Student: The target is Holliday junction resolvase, with this sequence: MFPHGVEASRLSYRPRYETQADRDNELVVQKQIEAWAKCTLKKTPAQHYLDFEIYREGVCVALAEFKKRSNPRRQYPTYMVAKKKIDRGIALAKAEGVPYIFFVQWTDGLHFLVINEDTPMTSGTGGRTDRGDAFDIEQMAYFDTSLFKLIPSPAAP

The starting minibinder is: MSEEEEEEEEIEERIEFLEELIEQQWRFLQKNFFSMSSEESEAIAEVIRKFKREVARLKKKLEQ

In silico complex, binder last:
């Protein structure tokens, strides 16, 4: 789902249309991350701005977001996300003394990026501007998609 | 300078030192998170938390 023609914080109205297949996919991705990174992901309460806390040895060692996209990573040069979300995630992770990790599942693979204040990004006003609604205009953060690193699928024997 | 001003300066210097160590450990954790062992990442996270607690204690002491 792309932000063009929709608000940046909402994609495809997912809460109403989340299916069992979508929930099953999130579980598969969670298990893939847990196996590859040797950790446990715990979903945060809905009122948090973050999707997951990552645990190792019973200790929270990172904060994480998970997003799914309906296009391949290589289709666009940048990944766009609300700057407010990124700034908040960086601040929370810094306050906790842990990394802030952004997982994106594109159609050509699950990827990650560790984001902090030094991570290359540009920002600019985005969202829908043709309606003149101030709510549709907000600051966006843009990350070069090449910064995201692939999490390989487990190989079959 | 007074003894009180010297003590406050030493506390401020200690805070700056600890904050630099926190930053170094935090950057190391971020850079190596996916290649380090579970025990290593847990230990580094706990060291960072220990240093943050000490910084908080020292900042409170300056408020006296």
């Amino acid at each position: 789902m792309f932000p063009h023609g929709v608000e940046a914080s909402r994609l495809s109205y997912r809460p109403r249309y989340e299916t069992q297949a979508d929930r099953d996919n999130e579980l598969v991705v969670q298990k893939q991350i847990e196996a590859w990174a040797k950790c446990t992901l715990k979903k945060t309460p809905a009122q948090h701005y973050l999707d997951f806390e990552i645990y190792r040895e019973g200790v929270c060692v990172a904060l994480a977001e998970f997003k799914k996209r309906s296009n391949p990573r290589r289709q666009y040069p940048t990944y766009m996300v609300a700057k407010k979300k990124i700034d908040r995630g960086i601040a929370l992770a810094k306050a906790e003394g842990v990394p802030y990790i952004f997982f994106v599942q594109w159609t050509d693979g699950l990827h990650f990026l560790v984001i902090n204040e030094d991570t290359p990004m540009t920002s600019g006003t985005g969202g829908r501007t043709d309606r003149g609604d101030a709510f549709d205009i907000e600051q966006m953060a843009y990350f070069d998609t090449s910064l995201f690193k692939l999490i390989p699928s487990p190989a079959a024997p | 300078m007074s003894e009180e001003e010297e003590e406050e300066e030493e506390i401020e210097e200690r805070i700056e030192f600890l904050e630099e160590l926190i930053e170094q450990q935090w950057r190391f954790l971020q850079k190596n998170f996916f290649s380090m062992s579970s025990e290593e990442s847990e230990a580094i996270a706990e060291v960072i938390r220990k240093f943050k607690r000490e910084v908080a204690r020292l900042k409170k002491k300056l408020e006296q």

All structures and outcomes here are computed predictions, with no measurements behind them.

Is the combination F33->Y, F34->M, E42->Q and K52->L neutral as far as binding goes?

Tutor: No, it is predicted to be highly detrimental, so the start remains the working design. On the binder's first helix, F33 lies against the target's R56, V61, A62, P99 and I101, and F34 against its W36, A37, I101 and F112. On the second helix, E42 meets target E57 and V59, while K52 hydrogen-bonds to the backbone of target K94. The variant cannot be placed reliably. Disturbing the phenylalanines' largely hydrophobic patch is a plausible cause, but no substitution is isolated.

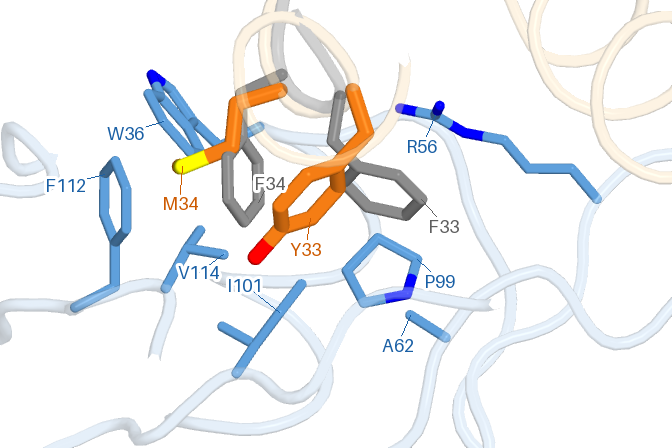
F33->Y and F34->M overlaid on the earlier pose near target W36, P99 and I101, with old side chains gray, new ones orange and target residues blue. These views use one predicted model apiece and draw its polar contacts as dashes; the text counts only contacts that most of the models share.

Student: Summarise the binding consequence of A45->V.

Tutor: Greatly enhanced binding is predicted, and this becomes the working design. The second-helix alanine only grazes target C60 and V61, whereas valine nestles against target V61 and V98. Its extra methyl groups probably fill a hydrophobic gap.

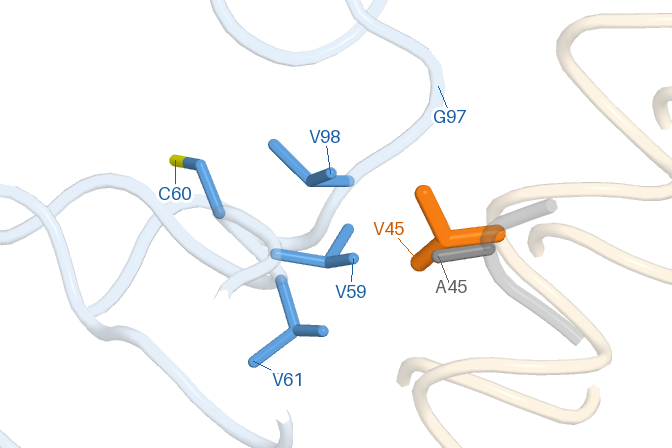
A45->V beside target C60, V61 and V98.

Student: With S38->P, is binding tightened or loosened?

Tutor: Tightened, by the look of the prediction, and proline is carried forward. Serine, early in the second helix, touches target R56 and E57 and hydrogen-bonds to the backbone of target K38. Proline gives up that bond and rests against R56. The contacts don't explain the gain, though proline's rigid ring may steady the start of the helix.

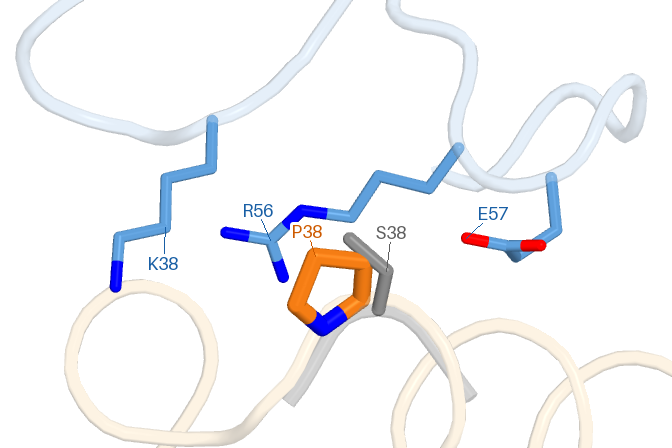
S38->P beside target K38, R56 and E57.

Student: What would you anticipate from K50->R?

Tutor: Essentially no change in predicted binding, so K50 stays. Both side chains are positively charged, and neither makes lasting contact with the target from this second-helix position.

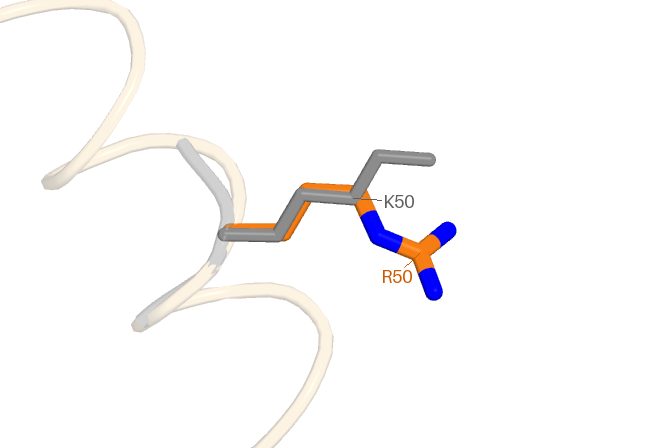
K50->R, with no target residue near enough to show.

Student: Are W26->H, E42->V, I44->L and K52->M neutral together?

Tutor: No, they are predicted to be beneficial, and all join the working design. On the first helix, histidine preserves tryptophan's contacts with target K94, G97 and V98, including the hydrogen bond to V98's backbone. On the second, V42 adds target R56 to its neighbours and removes a negative charge beside target E57. Position 44 stays out of the interface. M52 trades lysine's hydrogen bond for contact with target A95, and binder R49 gains a salt bridge and backbone hydrogen bond with target E96. Less repulsion and more nonpolar contact may help, but the credit cannot be divided.

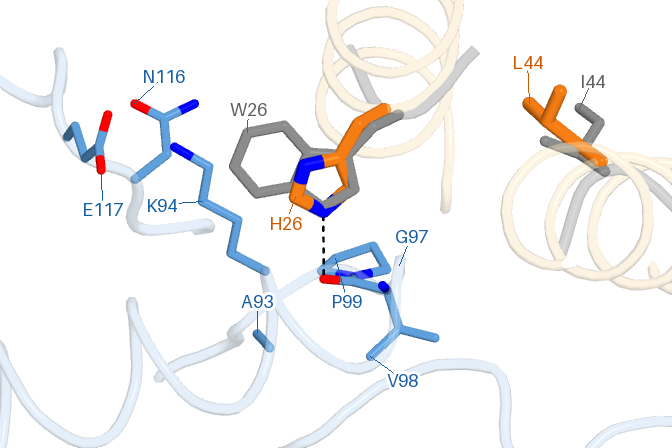
W26->H and I44->L, with target K94, G97 and V98.

Student: Sum up the effect of R27->V, Q30->N, P38->K and M52->A.

Tutor: Sharply reduced binding is predicted, so none is kept. V27 loses arginine's salt bridge from the first helix to target D118. Nearby, Q30 touches target P99, V114 and N116, hydrogen-bonding to the last, while the shorter asparagine reaches only V114. A52 loses target A95, although the binder's new lysine keeps proline's contacts with target K38 and R56. The shortened side chains probably cost too much reach collectively.

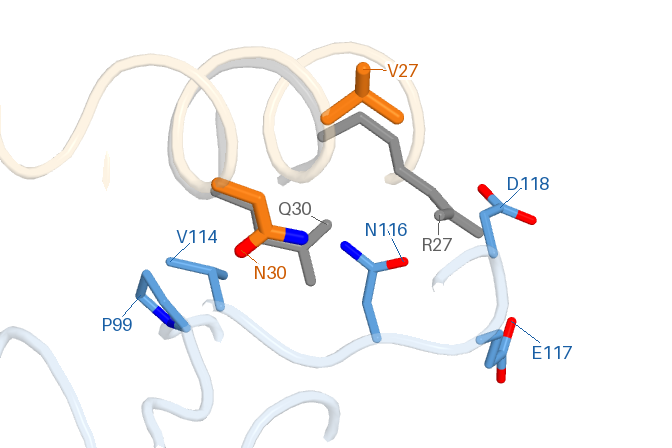
Q30->N and R27->V near target V114, N116 and D118.

Student: Do L29->D, F33->N, F34->L and I48->M tighten or loosen binding?

Tutor: They loosen it greatly in the prediction, and the working design stands. Binder L29 normally leans on target P99, and I48 on target G97. The variant has no dependable placement, so its contacts are unknown. Aspartate and asparagine plausibly suit the nonpolar surface around P99 poorly, especially with both aromatic rings gone.

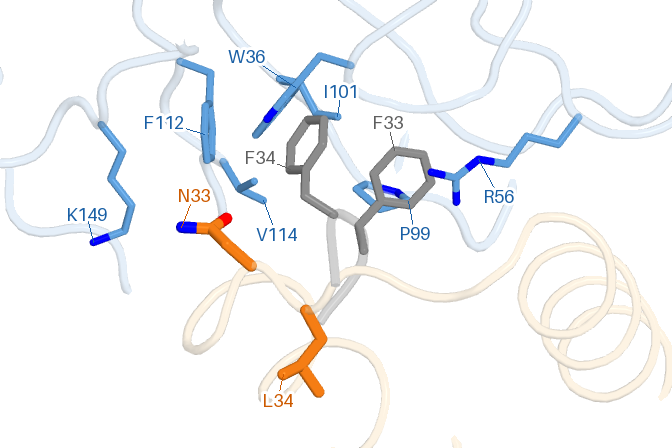
F33->N and F34->L overlaid on the earlier pose near target W36, P99 and I101.

Student: What outcome would you expect for E39->S?

Tutor: Essentially unchanged binding is predicted, so E39 stays. This second-helix glutamate sits near the similarly charged target E57, and serine hydrogen-bonds to that residue instead. The exchange looks attractive, but surrounding water may weaken both the repulsion and the new bond.

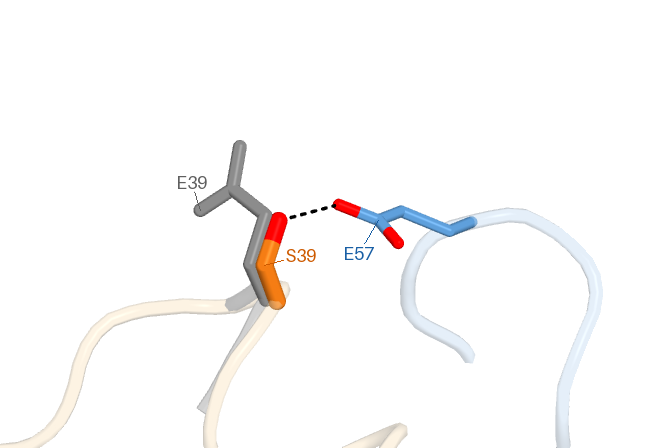
E39->S beside target E57.

Student: Is F33->L a neutral change?

Tutor: Yes, about neutral in the prediction, and F33 is retained. Leucine keeps the backbone hydrogen bond to target R56 but, of the ring's packing partners, holds only target V61. Other contacts shift, with binder F34 losing target F103 and binder M52 gaining target G97. A smaller hydrophobic side chain apparently suffices here.

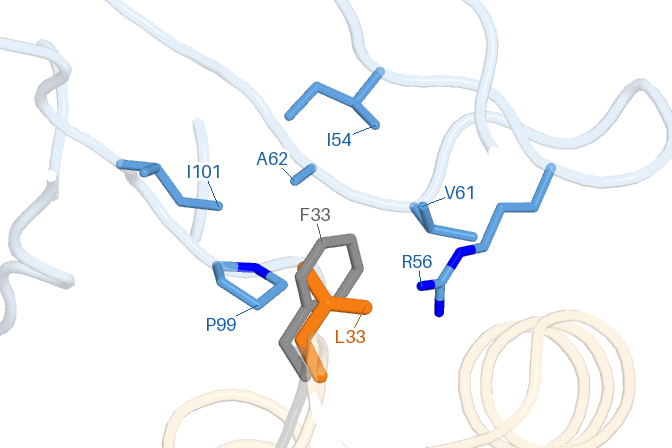
F33->L among target R56, V61, P99 and I101.

Student: Summarise what L29->E, Q30->K, F34->L and P38->S do to binding.

Tutor: They greatly reduce predicted binding and are dropped. E29 puts a charge against the nonpolar target V98 and P99, and K30 lacks the hydrogen bond to target N116. L34 retains target W36 and F112 but loses A37, I101 and F103. S38 touches target R56 and E57. Binder H26 also loses its hold on target K94 and V98, suggesting that the whole first helix sits less well after this step.

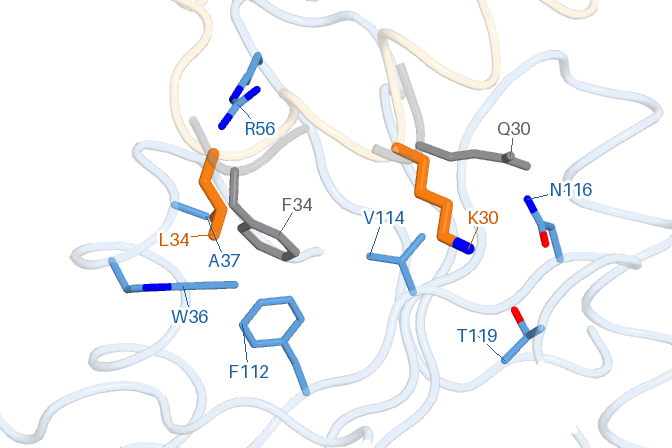
F34->L and Q30->K near target W36, F112 and N116.

Student: With F33->E, is binding tighter or looser?

Tutor: Much looser, according to the prediction, so F33 stays. Glutamate keeps the backbone bond to target R56 but otherwise meets only target P99, and binder F34 loses target F103. Since leucine also sheds contacts and is tolerated, the likely problem is putting a charge into a hydrophobic patch.

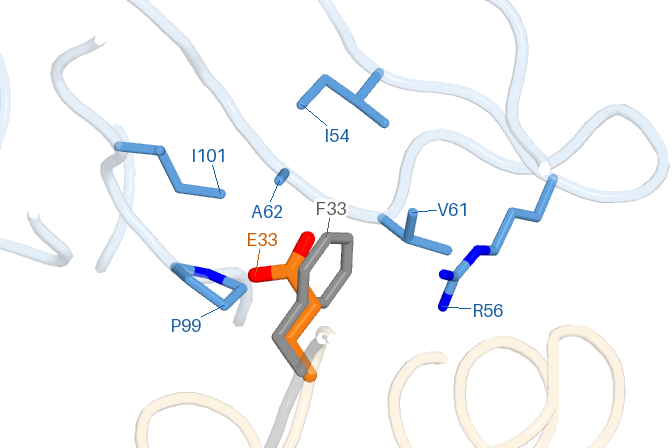
F33->E among target R56, V61, P99 and I101.

Student: What would you anticipate with L29->A?

Tutor: Essentially no change in modelled binding, and L29 remains. Alanine still touches target P99 from the first helix, with small shifts elsewhere around target R56 and E57. Leucine's extra bulk seems dispensable.

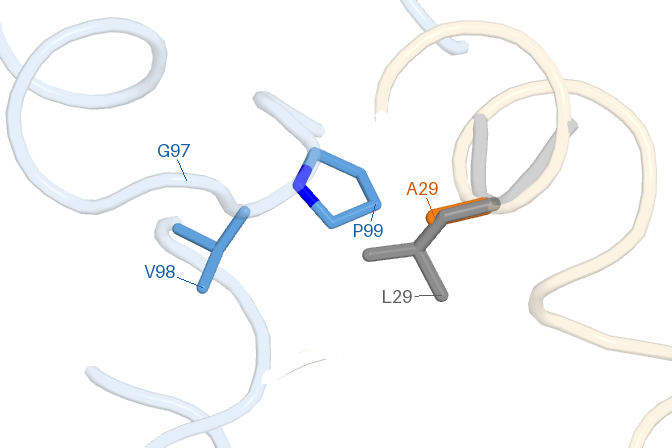
L29->A beside target G97, V98 and P99.

Student: Is a step with Q30->N, F33->M, E39->R and R49->L neutral?

Tutor: No, it is predicted to be detrimental and is not adopted. N30 again lacks the hydrogen bond to target N116. M33 keeps target V61, A62 and P99 but loses I101, and R39 scarcely reaches target E57 despite their opposite charges. L49 touches target E96 but cannot make arginine's salt bridge to it, or its hydrogen bonds to the backbone of target C60 and E96. Those lost polar links may explain the decline.

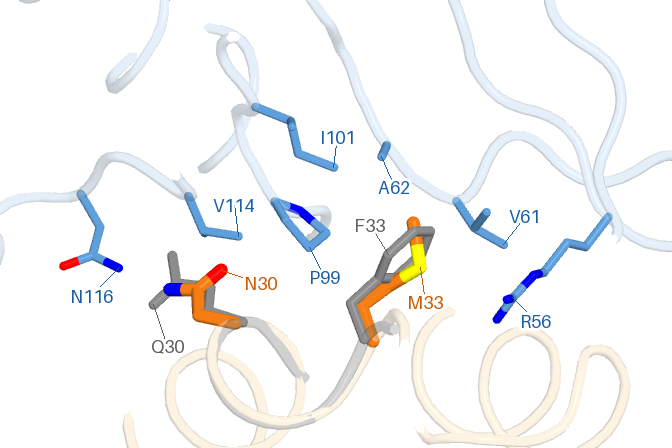
F33->M and Q30->N near target V61, P99 and N116.

Student: Give me the binding consequence of V42->F.

Tutor: Reduced binding is predicted, so valine stays. Phenylalanine maintains contact with target E57 and V59 but loses R56. The bulky ring probably fits this spot less well than a compact side chain.

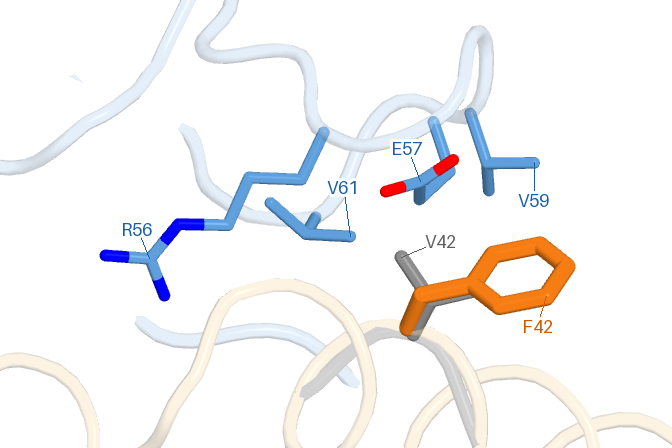
V42->F beside target R56, E57 and V59.

Student: With H26->E, R27->H, F33->L and F34->W, is binding tightened or loosened?

Tutor: Loosened, going by the prediction, and the working design is unchanged. E26 forms a salt bridge with target K94 but gives up G97 and V98, while H27 loses the bridge to target D118. L33 again has fewer neighbours, and W34 keeps phenylalanine's partners except target F103. Because F33->L is tolerated alone, the other substitutions or their combination are the likelier cause.

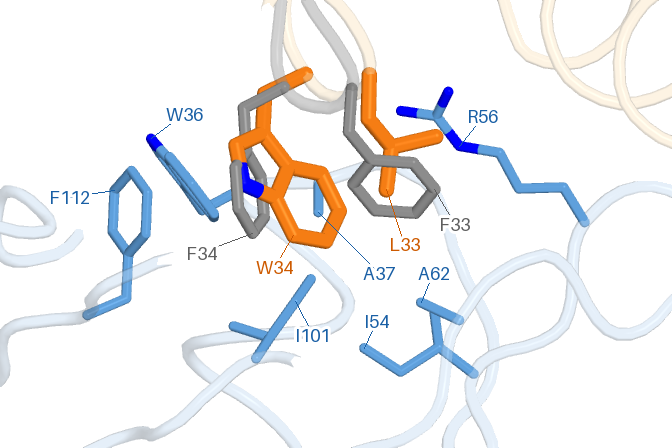
F34->W and F33->L near target W36, R56, I101 and F112.

Student: What would you expect from M36->L?

Tutor: Essentially the same predicted binding, so methionine stays. It lies in the loop between the binder's helices and only brushes target R56. With leucine, the backbone hydrogen-bonds to R56, but binder F33 stops nestling against that arginine and binder V42 loses target E57. The gain and losses may cancel.

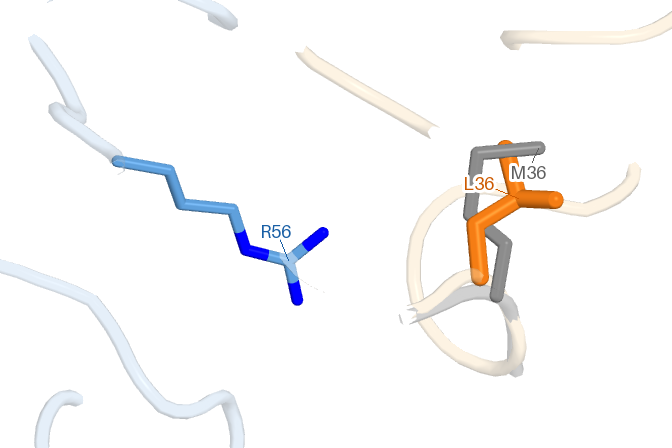
M36->L beside target R56.

Student: Are F34->Y, P38->N, E39->P and E46->R neutral as a set?

Tutor: No, the prediction is detrimental, and none is carried forward. Y34 gains target V114 but loses A37 and F103, perhaps because its hydroxyl shifts the ring. N38 adds hydrogen bonds to target R56 and the backbone of target K38. P39 hardly meets target E57, and position 46 only skims target V59 before and after. The new bonds apparently fail to offset the other changes.

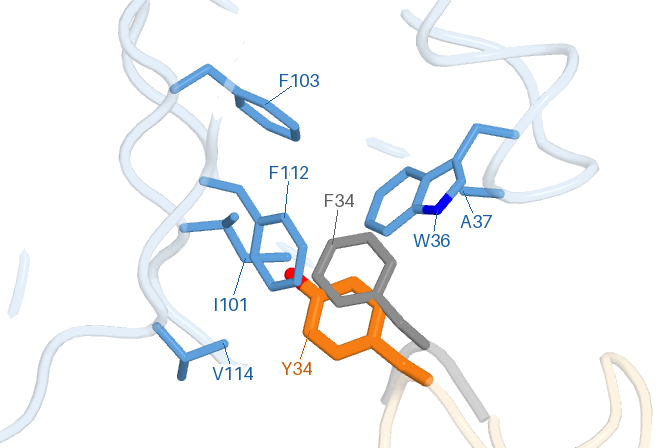
F34->Y among target W36, A37, F103 and V114.

Student: Summarise the effect of F33->Y, F34->Y, P38->I and E39->Y.

Tutor: Greatly reduced binding is predicted, so the working design stands. No trustworthy binding arrangement emerges, leaving no new contacts to explain it. Both rings that occupied the hydrophobic patch now carry hydroxyls, which may be costly to bury, and the positions near target R56 and E57 become bulkier.

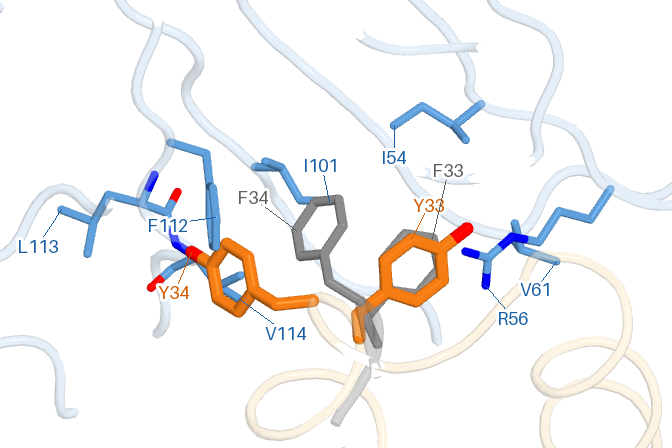
F33->Y and F34->Y overlaid on the earlier pose near target V61, I101 and F112.

Student: Which design is best overall?

Tutor: The one carrying W26->H, S38->P, E42->V, I44->L, A45->V and K52->M. It has a confidently modelled interface and is predicted to bind far better than the start: MSEEEEEEEEIEERIEFLEELIEQQHRFLQKNFFSMSPEESVALVEVIRKFMREVARLKKKLEQ

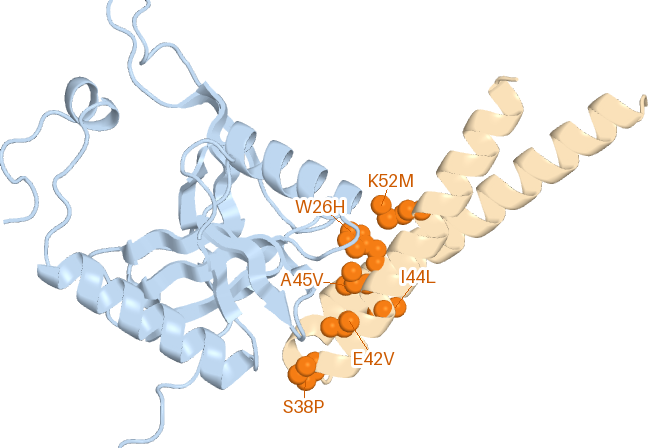
The final complex, with the target pale blue, the binder pale orange and side chains that differ from the start as orange spheres.

Student: What does this target want from a binder?

Tutor: The predictions favor a hydrophobic centre: binder V45 against target V61 and V98, phenylalanine or leucine at 33 near target V61, and F34 among target W36, I101 and F112. Valine at 45 is the clearest single gain, while F34's replacements appear only in combinations. They also favor proline at 38 and valine over phenylalanine at 42, both beside target R56.

Around that centre, they favor keeping the binder's polar links: H26 to the backbone of target V98, R27 to target D118, Q30 to target N116 and R49 to target E96, though that evidence also comes from combined substitutions. The single substitutions at binder positions 29, 36, 39 and 50 make little difference. The predictions argue against a negative charge at 33, a bulky ring at 42, and replacing both central phenylalanines at once.